Biochemist: A helix-borne tryptophan stands out at this site on our target, a bacterial Sel1 repeat family protein. The target sequence is MNLQEFKNRLAANNPPQDIPLPLQALWYEAKGDWDQAHHLAQSAGDAAGAWVHAYLHRKEGDLSNAAYWYSRAGKTVSQLPLKAEWEEITQALLQQQS

The starting antibody Fv is VH: QVQLQESGPGLVKPSETLSLTCTVSGFSISDNNWHWVRQAPGKGLEWLGVIETRGITFYNTPFTSRLTISVDTSKNQFSLKLSSVTAADTAVYYCARNRSGGLNHWGQGTLVTVSS VL: EIVLTQSPDFQSVTPKEKVTITCRASQSVENLLHWYQQKPDQSPKLLIKHASTLASGIPSRFSGSGSGTDFTLTINSLEAEDAATYYCQQFYNFLRTFGQGTKLEIK

Predicted complex (target, then binder):
Amino acid sequence: MNLQEFKNRLAANNPPQDIPLPLQALWYEAKGDWDQAHHLAQSAGDAAGAWVHAYLHRKEGDLSNAAYWYSRAGKTVSQLPLKAEWEEITQALLQQQS
Amino acid sequence: QVQLQESGPGLVKPSETLSLTCTVSGFSISDNNWHWVRQAPGKGLEWLGVIETRGITFYNTPFTSRLTISVDTSKNQFSLKLSSVTAADTAVYYCARNRSGGLNHWGQGTLVTVSS
Amino acid sequence: EIVLTQSPDFQSVTPKEKVTITCRASQSVENLLHWYQQKPDQSPKLLIKHASTLASGIPSRFSGSGSGTDFTLTINSLEAEDAATYYCQQFYNFLRTFGQGTKLEIK
């Protein structure tokens, strides 16, 4: 699945269930369900989940908690606009599925 | 249902410490960002500070030497202390919650008057 | 400190009209800007988040636009209940600030 196919799936009522939890979290966030996205990112327990978790806290304005989760993901704090970071993370995680 | 309620003295003498408590009901105070905002009569909103999820605090620049925000998890409350008050600190004080973006839950506000 | 300057400070408005309110930041805040509505004797209410996203339960006649330094709140077809003071707020860094407010009154 490429980025455009993932974006097309935003028209559905539910995310693809056969993708990892961090990608499902990004799907819910794009649909406006921050709480479900946060739950799924937290549940993943890996670096990909930590990266999505960091993005979610940056989006809500919990900047010290975001920095913590960027560190857990092995990333520096993002300077991209939020929409651009969502695309960056989604693209990176989709490439890891290949 | 999330509810926030400010409480504390409505009258404080100059040079004393203004102390307010926000009581949170409907869920635990943990894992949220808690803000204080004030509004002088007839004036605009002024952000005072935040205590973030991990207990880190950030205060607006004019208040860094006078303001303390803290959490009491056993009472499900967070509080504000503003020392060395003057008449300029007369305002309605609001507590507010940030989750998922913006200040999306507010208390009703409490008026604090600083007067002799 | 990032200063937010709103315009106008005050506007007398007629129902059904389109109303625009601007907020200008002293430096770029990207899209990290929210709008709040405060009716007389009430607590503020979140209206628009991240410059352009409607908060939950907000009527579609409200919209926000802009990025960087220049932001606009638009009310398409004003209703009497929209008489209120409107504030922009930035959260680009740890230090949040509000604009001075724009008061709308019904003619």

How should I read its variants?

Structural biologist: The structures are predictions, and each change in binding is a computer's judgment of them, with nothing measured. Numbering runs sequentially along each chain, and antibody residues carry VH or VL. Each variant is compared with the parent sequence, meaning the best design so far.

Biochemist: What does VH G101Y do in CDR-H3?

Structural biologist: The starting Fv cannot be placed reliably on the target, so the glycine's contacts are unknown. Tyrosine is expected to hurt. The placement stays uncertain, though a bulky ring may restrict a loop that needs glycine's flexibility.

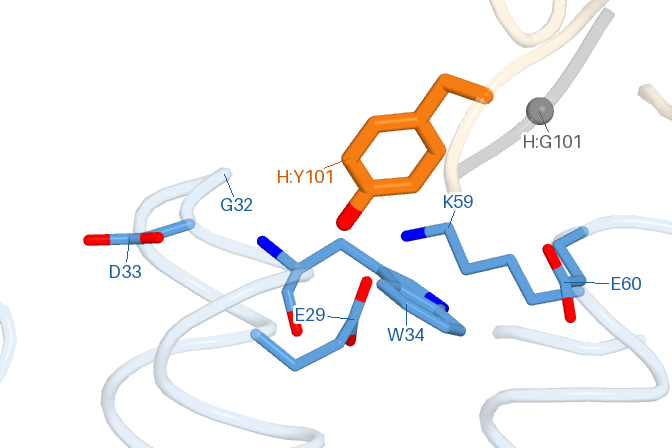
VH G101Y with target W34, K59 and E60, showing the old side chain in gray, the new in orange and target residues in blue. Throughout, dashed lines are the polar contacts of just the one model drawn; the text follows the consensus of the predictions, so the two can differ.

Biochemist: And VH N33R, in CDR-H1?

Structural biologist: The asparagine has no dependable partners to report. With arginine, predicted binding is weaker. The substitution adds length and positive charge, but the complex is too uncertain to say which matters.

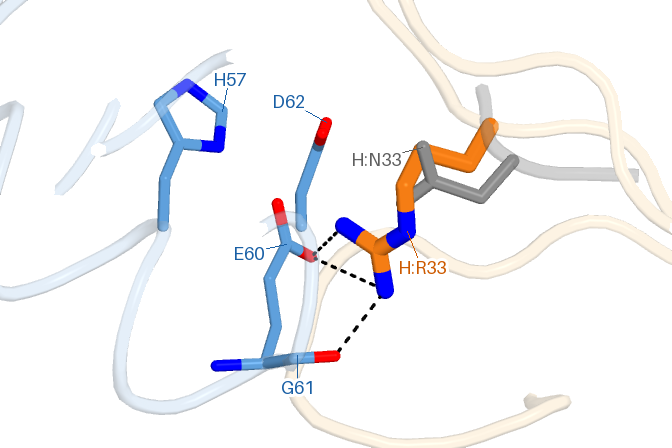
VH N33R with target H57, E60, G61 and D62.

Biochemist: What about VH E52S + VL R96S?

Structural biologist: These charged residues lie in CDR-H2 and CDR-L3, their contacts undefined. The double serine variant is predicted to bind worse. It finds no settled orientation either, and I cannot separate the two effects.

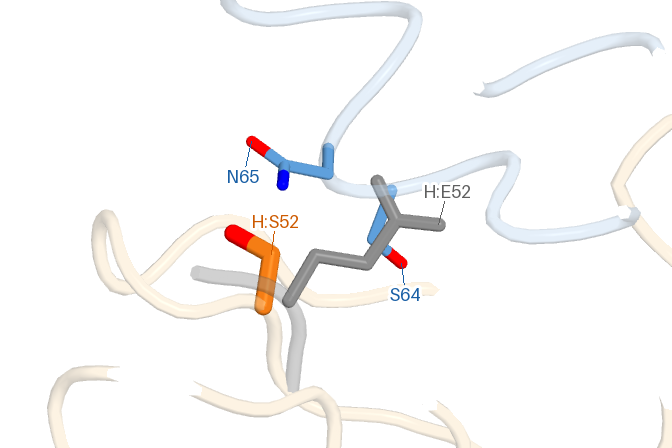
VH E52S with target S64 and N65, the old binder overlaid on the new pose.

Biochemist: How does VH N98K + VL F94L fare?

Structural biologist: I cannot assign partners to the CDR-H3 asparagine or the CDR-L3 phenylalanine. Together, the substitutions are expected to reduce affinity. One adds a charge and the other removes an aromatic ring, but no trustworthy contacts explain the result.

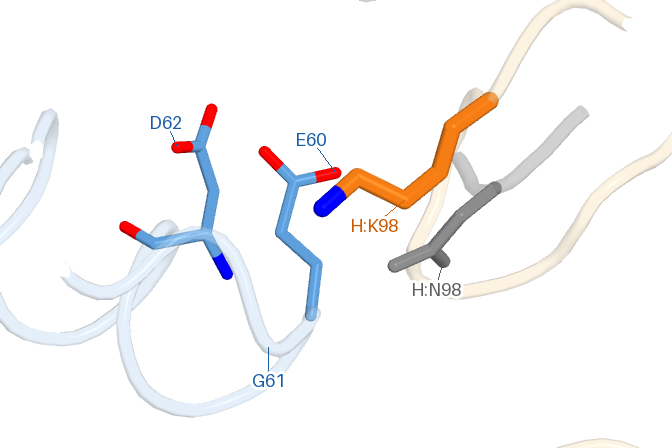
VH N98K with target E60, G61 and D62.

Biochemist: Does VH G101R behave differently from the tyrosine?

Structural biologist: It replaces the same unplaced glycine, and it too is predicted to be harmful. The docking remains doubtful. Since aromatic and charged replacements both lose, size or backbone freedom may be the issue.

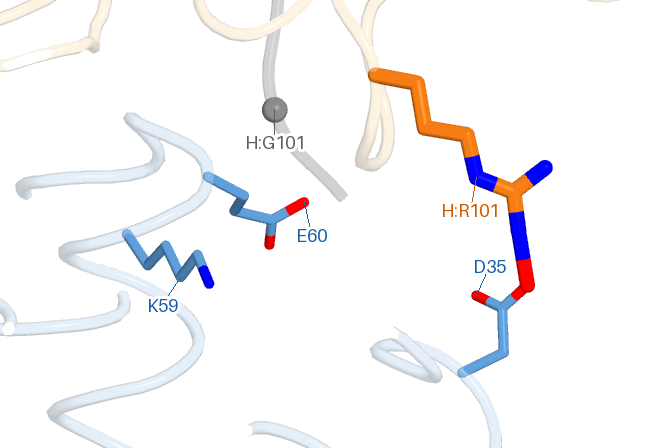
VH G101R with target D35, K59 and E60.

Biochemist: VH R54K keeps the charge in CDR-H2. What happens?

Structural biologist: What the arginine touches in the parent sequence is unclear, but lysine is expected to hurt. Arginine's flat guanidinium offers more hydrogen bonding, which might matter, although this variant gives no firm structure to check that against.

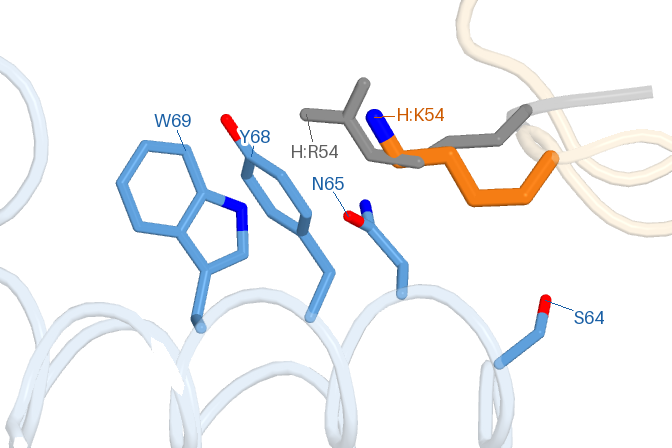
VH R54K with target S64, N65, Y68 and W69.

Biochemist: And VH R99K + VH S100A, neighbours in CDR-H3?

Structural biologist: Neither original residue has established contacts. Predicted binding is weaker for the pair. The orientation is still unresolved, and this variant alone cannot tell us which substitution is responsible.

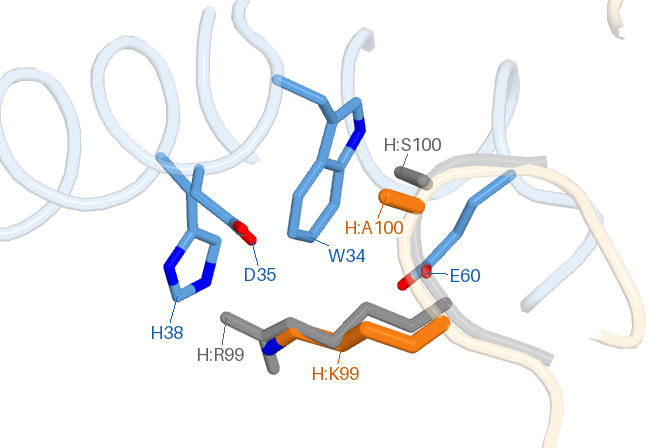
VH R99K + VH S100A with target W34, D35, H38 and E60.

Biochemist: What comes of VL R96L?

Structural biologist: This CDR-L3 arginine's partners are likewise unknown. The leucine variant is predicted to bind worse, again without a credible placement. Leucine's side chain cannot donate hydrogen bonds, a possible cause.

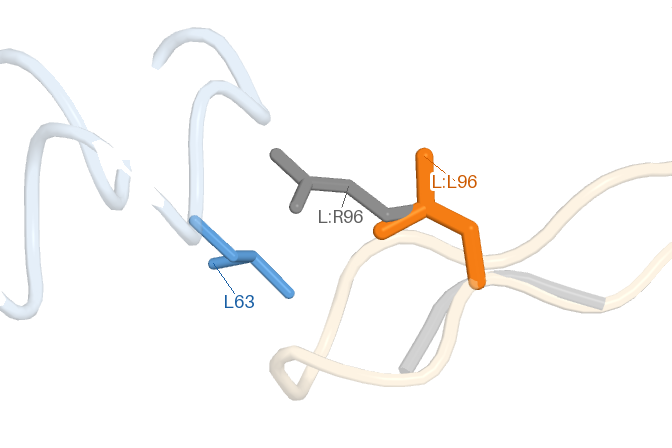
VL R96L with target L63, the old binder overlaid on the new pose.

Biochemist: What about VH S100A by itself?

Structural biologist: The serine has no assignable contacts. Alanine is expected to enhance affinity greatly, and this variant becomes the parent sequence. The Fv now takes a well-defined position, with VH A100 against target W34 and a backbone hydrogen bond to target E60. A methyl group probably suits the indole surface better than a hydroxyl that needs a polar partner. This also implicates VH R99K in the earlier pair, since that is the only difference between the two variants.

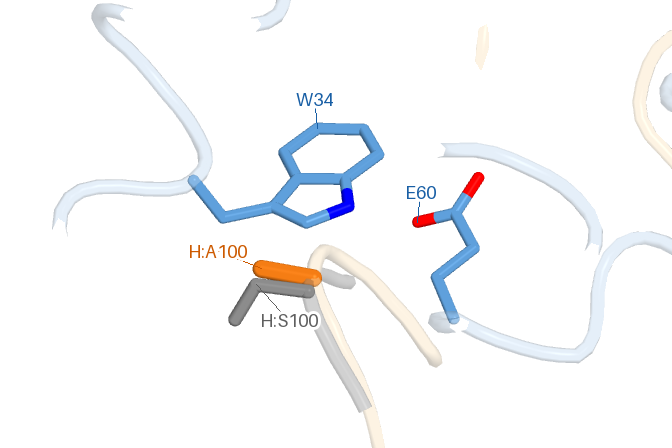
VH S100A with target W34 and E60.

Biochemist: With that alanine in place, how does VH G101Y do?

Structural biologist: The glycine only grazes target E60. Even so, predicted binding is far weaker with tyrosine, and the defined placement disappears. I infer that the glycine matters for its small size or the loop shape it allows. Having little contact does not make a position free to change.

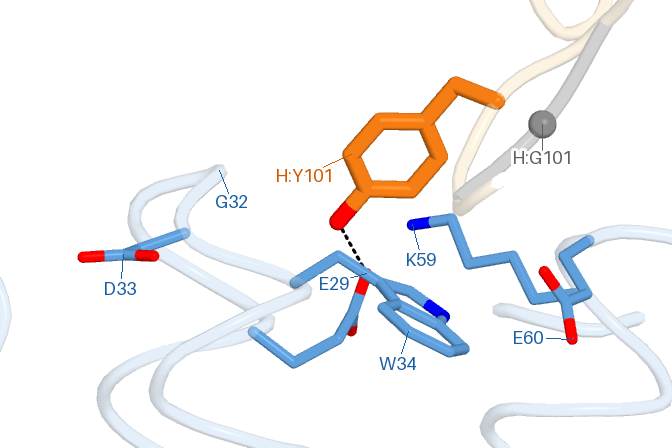
VH G101Y with target D33, W34, K59 and E60.

Biochemist: And VH N98Q + VH R99M?

Structural biologist: VH N98 hydrogen bonds to the backbone of target E60, while VH R99 lies against target W34 and forms a salt bridge with target D35. The pair is predicted to be very harmful, leaving no reliable complex. Methionine cannot make that salt bridge, and glutamine may overshoot the backbone, but either could account for the loss.

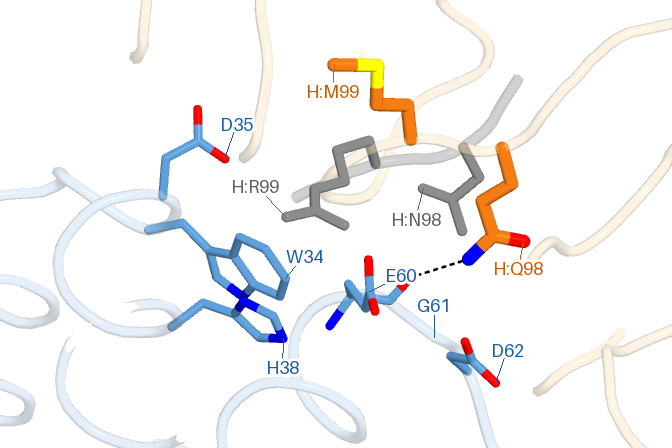
VH N98Q + VH R99M with target W34, D35 and E60.

Biochemist: What happens with VH I56E + VH G101H?

Structural biologist: VH I56, in CDR-H2, rests on target S64, and the glycine brushes target E60. This variant is predicted to bind much worse, and its position becomes uncertain. Histidine fits the pattern of larger residues faring poorly at VH 101, though putting a charge in place of isoleucine could also contribute.

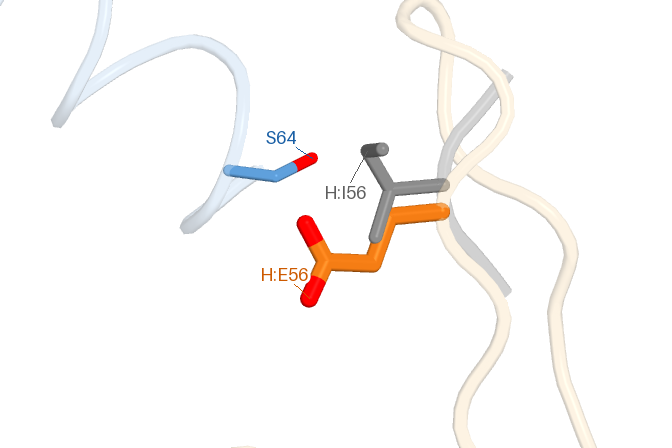
VH I56E with target S64.

Biochemist: How about VL N31E + VL F91S?

Structural biologist: VL N31, in CDR-L1, just reaches target L82, and VL F91, in CDR-L3, sits against target G61. The pair is expected to help, so both enter the parent sequence. VL E31 lightly contacts target K59, L82 and K83, while VL S91 has no consistent partner. Nearby, VL E30 gains a hydrogen bond to the backbone of target L82, although VH F58 loses its contact with target S64, and VL F94 with target L63. Glutamate may suit the two lysines, or removing the ring may let the Fv resettle. Neither substitution can take the credit alone.

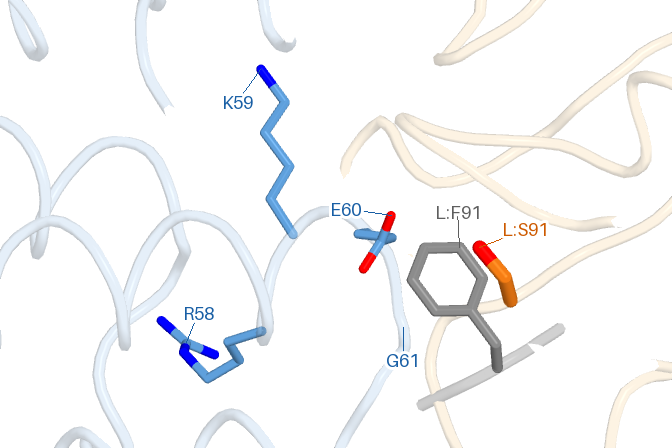
VL F91S with target R58, K59, E60 and G61.

Biochemist: What does VL E30N do?

Structural biologist: Besides that bond to the target L82 backbone, this CDR-L1 glutamate leans on target P81. Predicted binding is stronger with asparagine, which is carried forward. VL N30 stays against the proline and hydrogen bonds to the backbone of target Q79 and L80. VL E31 now contacts target P81 and bonds to the target L82 backbone, and VH F58 regains target S64. An amide can donate as well as accept hydrogen bonds, so it probably matches this loop's backbone better than a carboxylate.

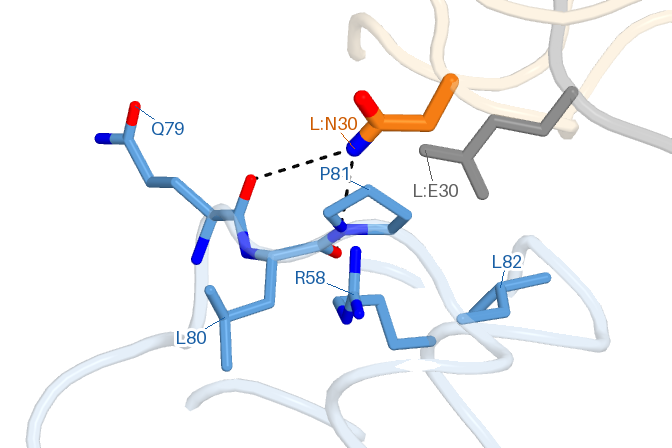
VL E30N with target Q79, L80, P81 and L82.

Biochemist: And VH I56F + VL L32D?

Structural biologist: The isoleucine meets target S64, and VL L32, in CDR-L1, nestles against target K59 and L82. These substitutions are expected to reduce affinity sharply, and no convincing arrangement remains. Aspartate might seem a partner for the lysine, but it gives up leucine's nonpolar surface. Phenylalanine may also be too large, so the cause is ambiguous.

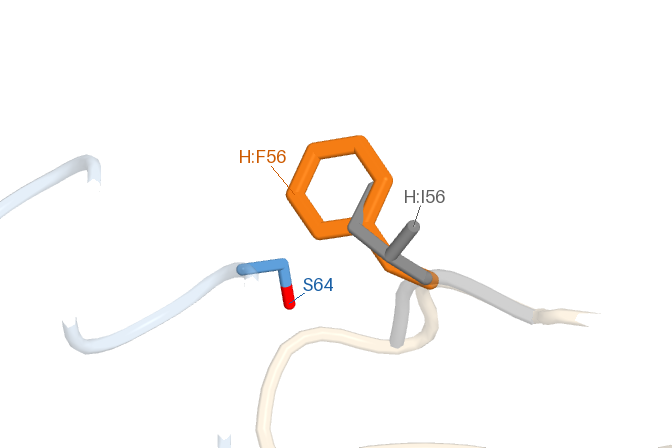
VH I56F with target S64, the variant overlaid on the pose of the parent sequence.

Biochemist: What about VH E52D + VH G101Y?

Structural biologist: VH E52 lies against target D62 and L63, and hydrogen bonds to the backbone of target L63 and S64 and to that serine's side chain. The glycine skims target K59 and E60. The combination is expected to hurt badly, and the Fv loses its clear orientation. Tyrosine already does poorly alone, so this says little about the aspartate.

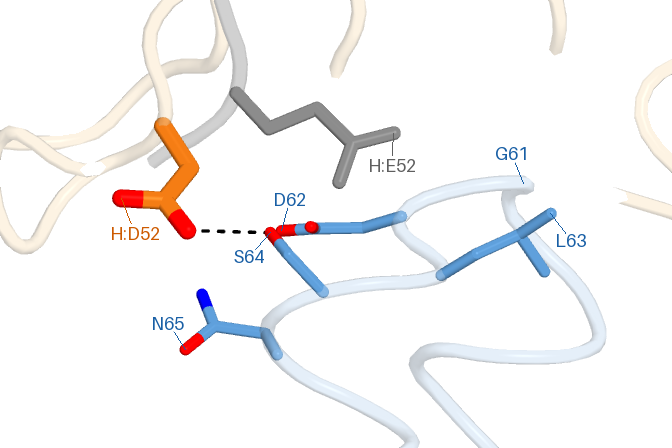
VH E52D with target D62, L63 and S64.

Biochemist: And VH E52D + VH I56S?

Structural biologist: The glutamate makes those same bonds, despite sitting near the like charge of target D62, and the isoleucine covers target S64. Predicted binding is much weaker. VH D52 keeps a hydrogen bond to target S64 and stays near target D62, but loses the backbone bonds and close packing. VH S56 hardly reaches target S64. Farther away, VL E31 loses its packing with target L82, and VL R96 with target L63. Aspartate probably retains the repulsion while falling short of the backbone, though the smaller residue at VH 56 may share the blame.

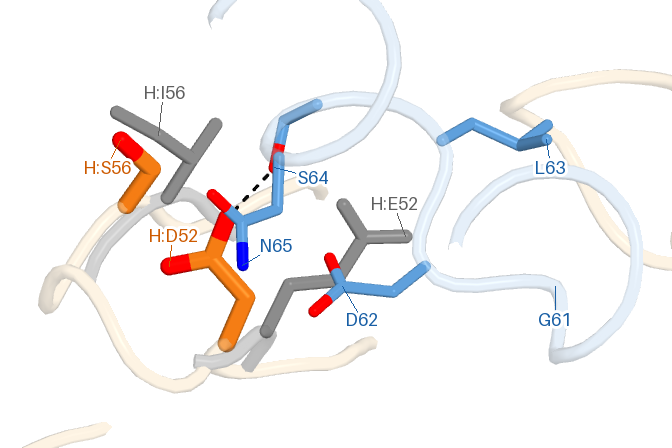
VH E52D + VH I56S with target D62, L63, S64 and N65.

Biochemist: Which design ranks highest overall?

Structural biologist: The one carrying VH S100A + VL E30N + VL N31E + VL F91S. It is predicted to bind far better than the start, with a confidently modelled interface. Its sequence is VH: QVQLQESGPGLVKPSETLSLTCTVSGFSISDNNWHWVRQAPGKGLEWLGVIETRGITFYNTPFTSRLTISVDTSKNQFSLKLSSVTAADTAVYYCARNRAGGLNHWGQGTLVTVSS VL: EIVLTQSPDFQSVTPKEKVTITCRASQSVNELLHWYQQKPDQSPKLLIKHASTLASGIPSRFSGSGSGTDFTLTINSLEAEDAATYYCQQSYNFLRTFGQGTKLEIK

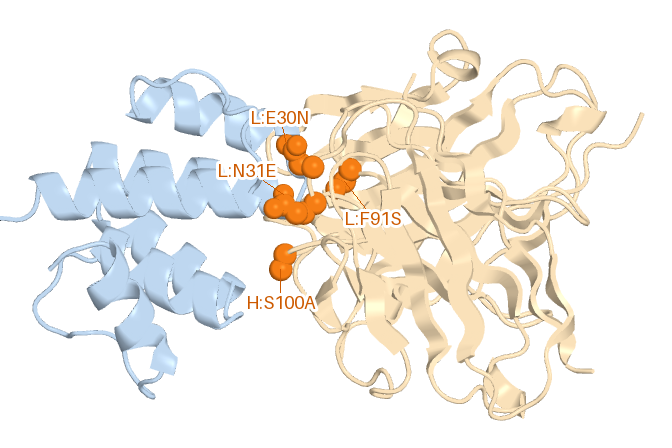
The whole final complex, with the target pale blue, the binder pale orange and side chains that differ from the start as orange spheres.

Biochemist: So what does this target want from a binder?

Structural biologist: The predictions favor covering target W34 with a small nonpolar residue at VH 100 and an arginine at VH 99 that also pairs with target D35. They favor polar side chains that reach the target's backbone: VH N98 at target E60, VH E52 at target L63 and S64, VL R96 at target G61, and VL N30 and VL E31 along target Q79 to K83.

Around these, VH R54 engages target N65 and Y68, VH I56 and VH F58 offer nonpolar surface to target S64, and VL L32 does so to target K59 and L82. VH N33 and VH T53 meet target D62, and VL H50 meets target K59, though no variant probes that threonine or histidine.

The predictions argue against bulk at VH 101, arginine at VH 33, lysine at VH 54 or VH 99, and leucine at VL 96. On the less direct evidence of paired substitutions, they also discourage shortening VH E52 or replacing the aliphatic side chains of VH I56 and VL L32.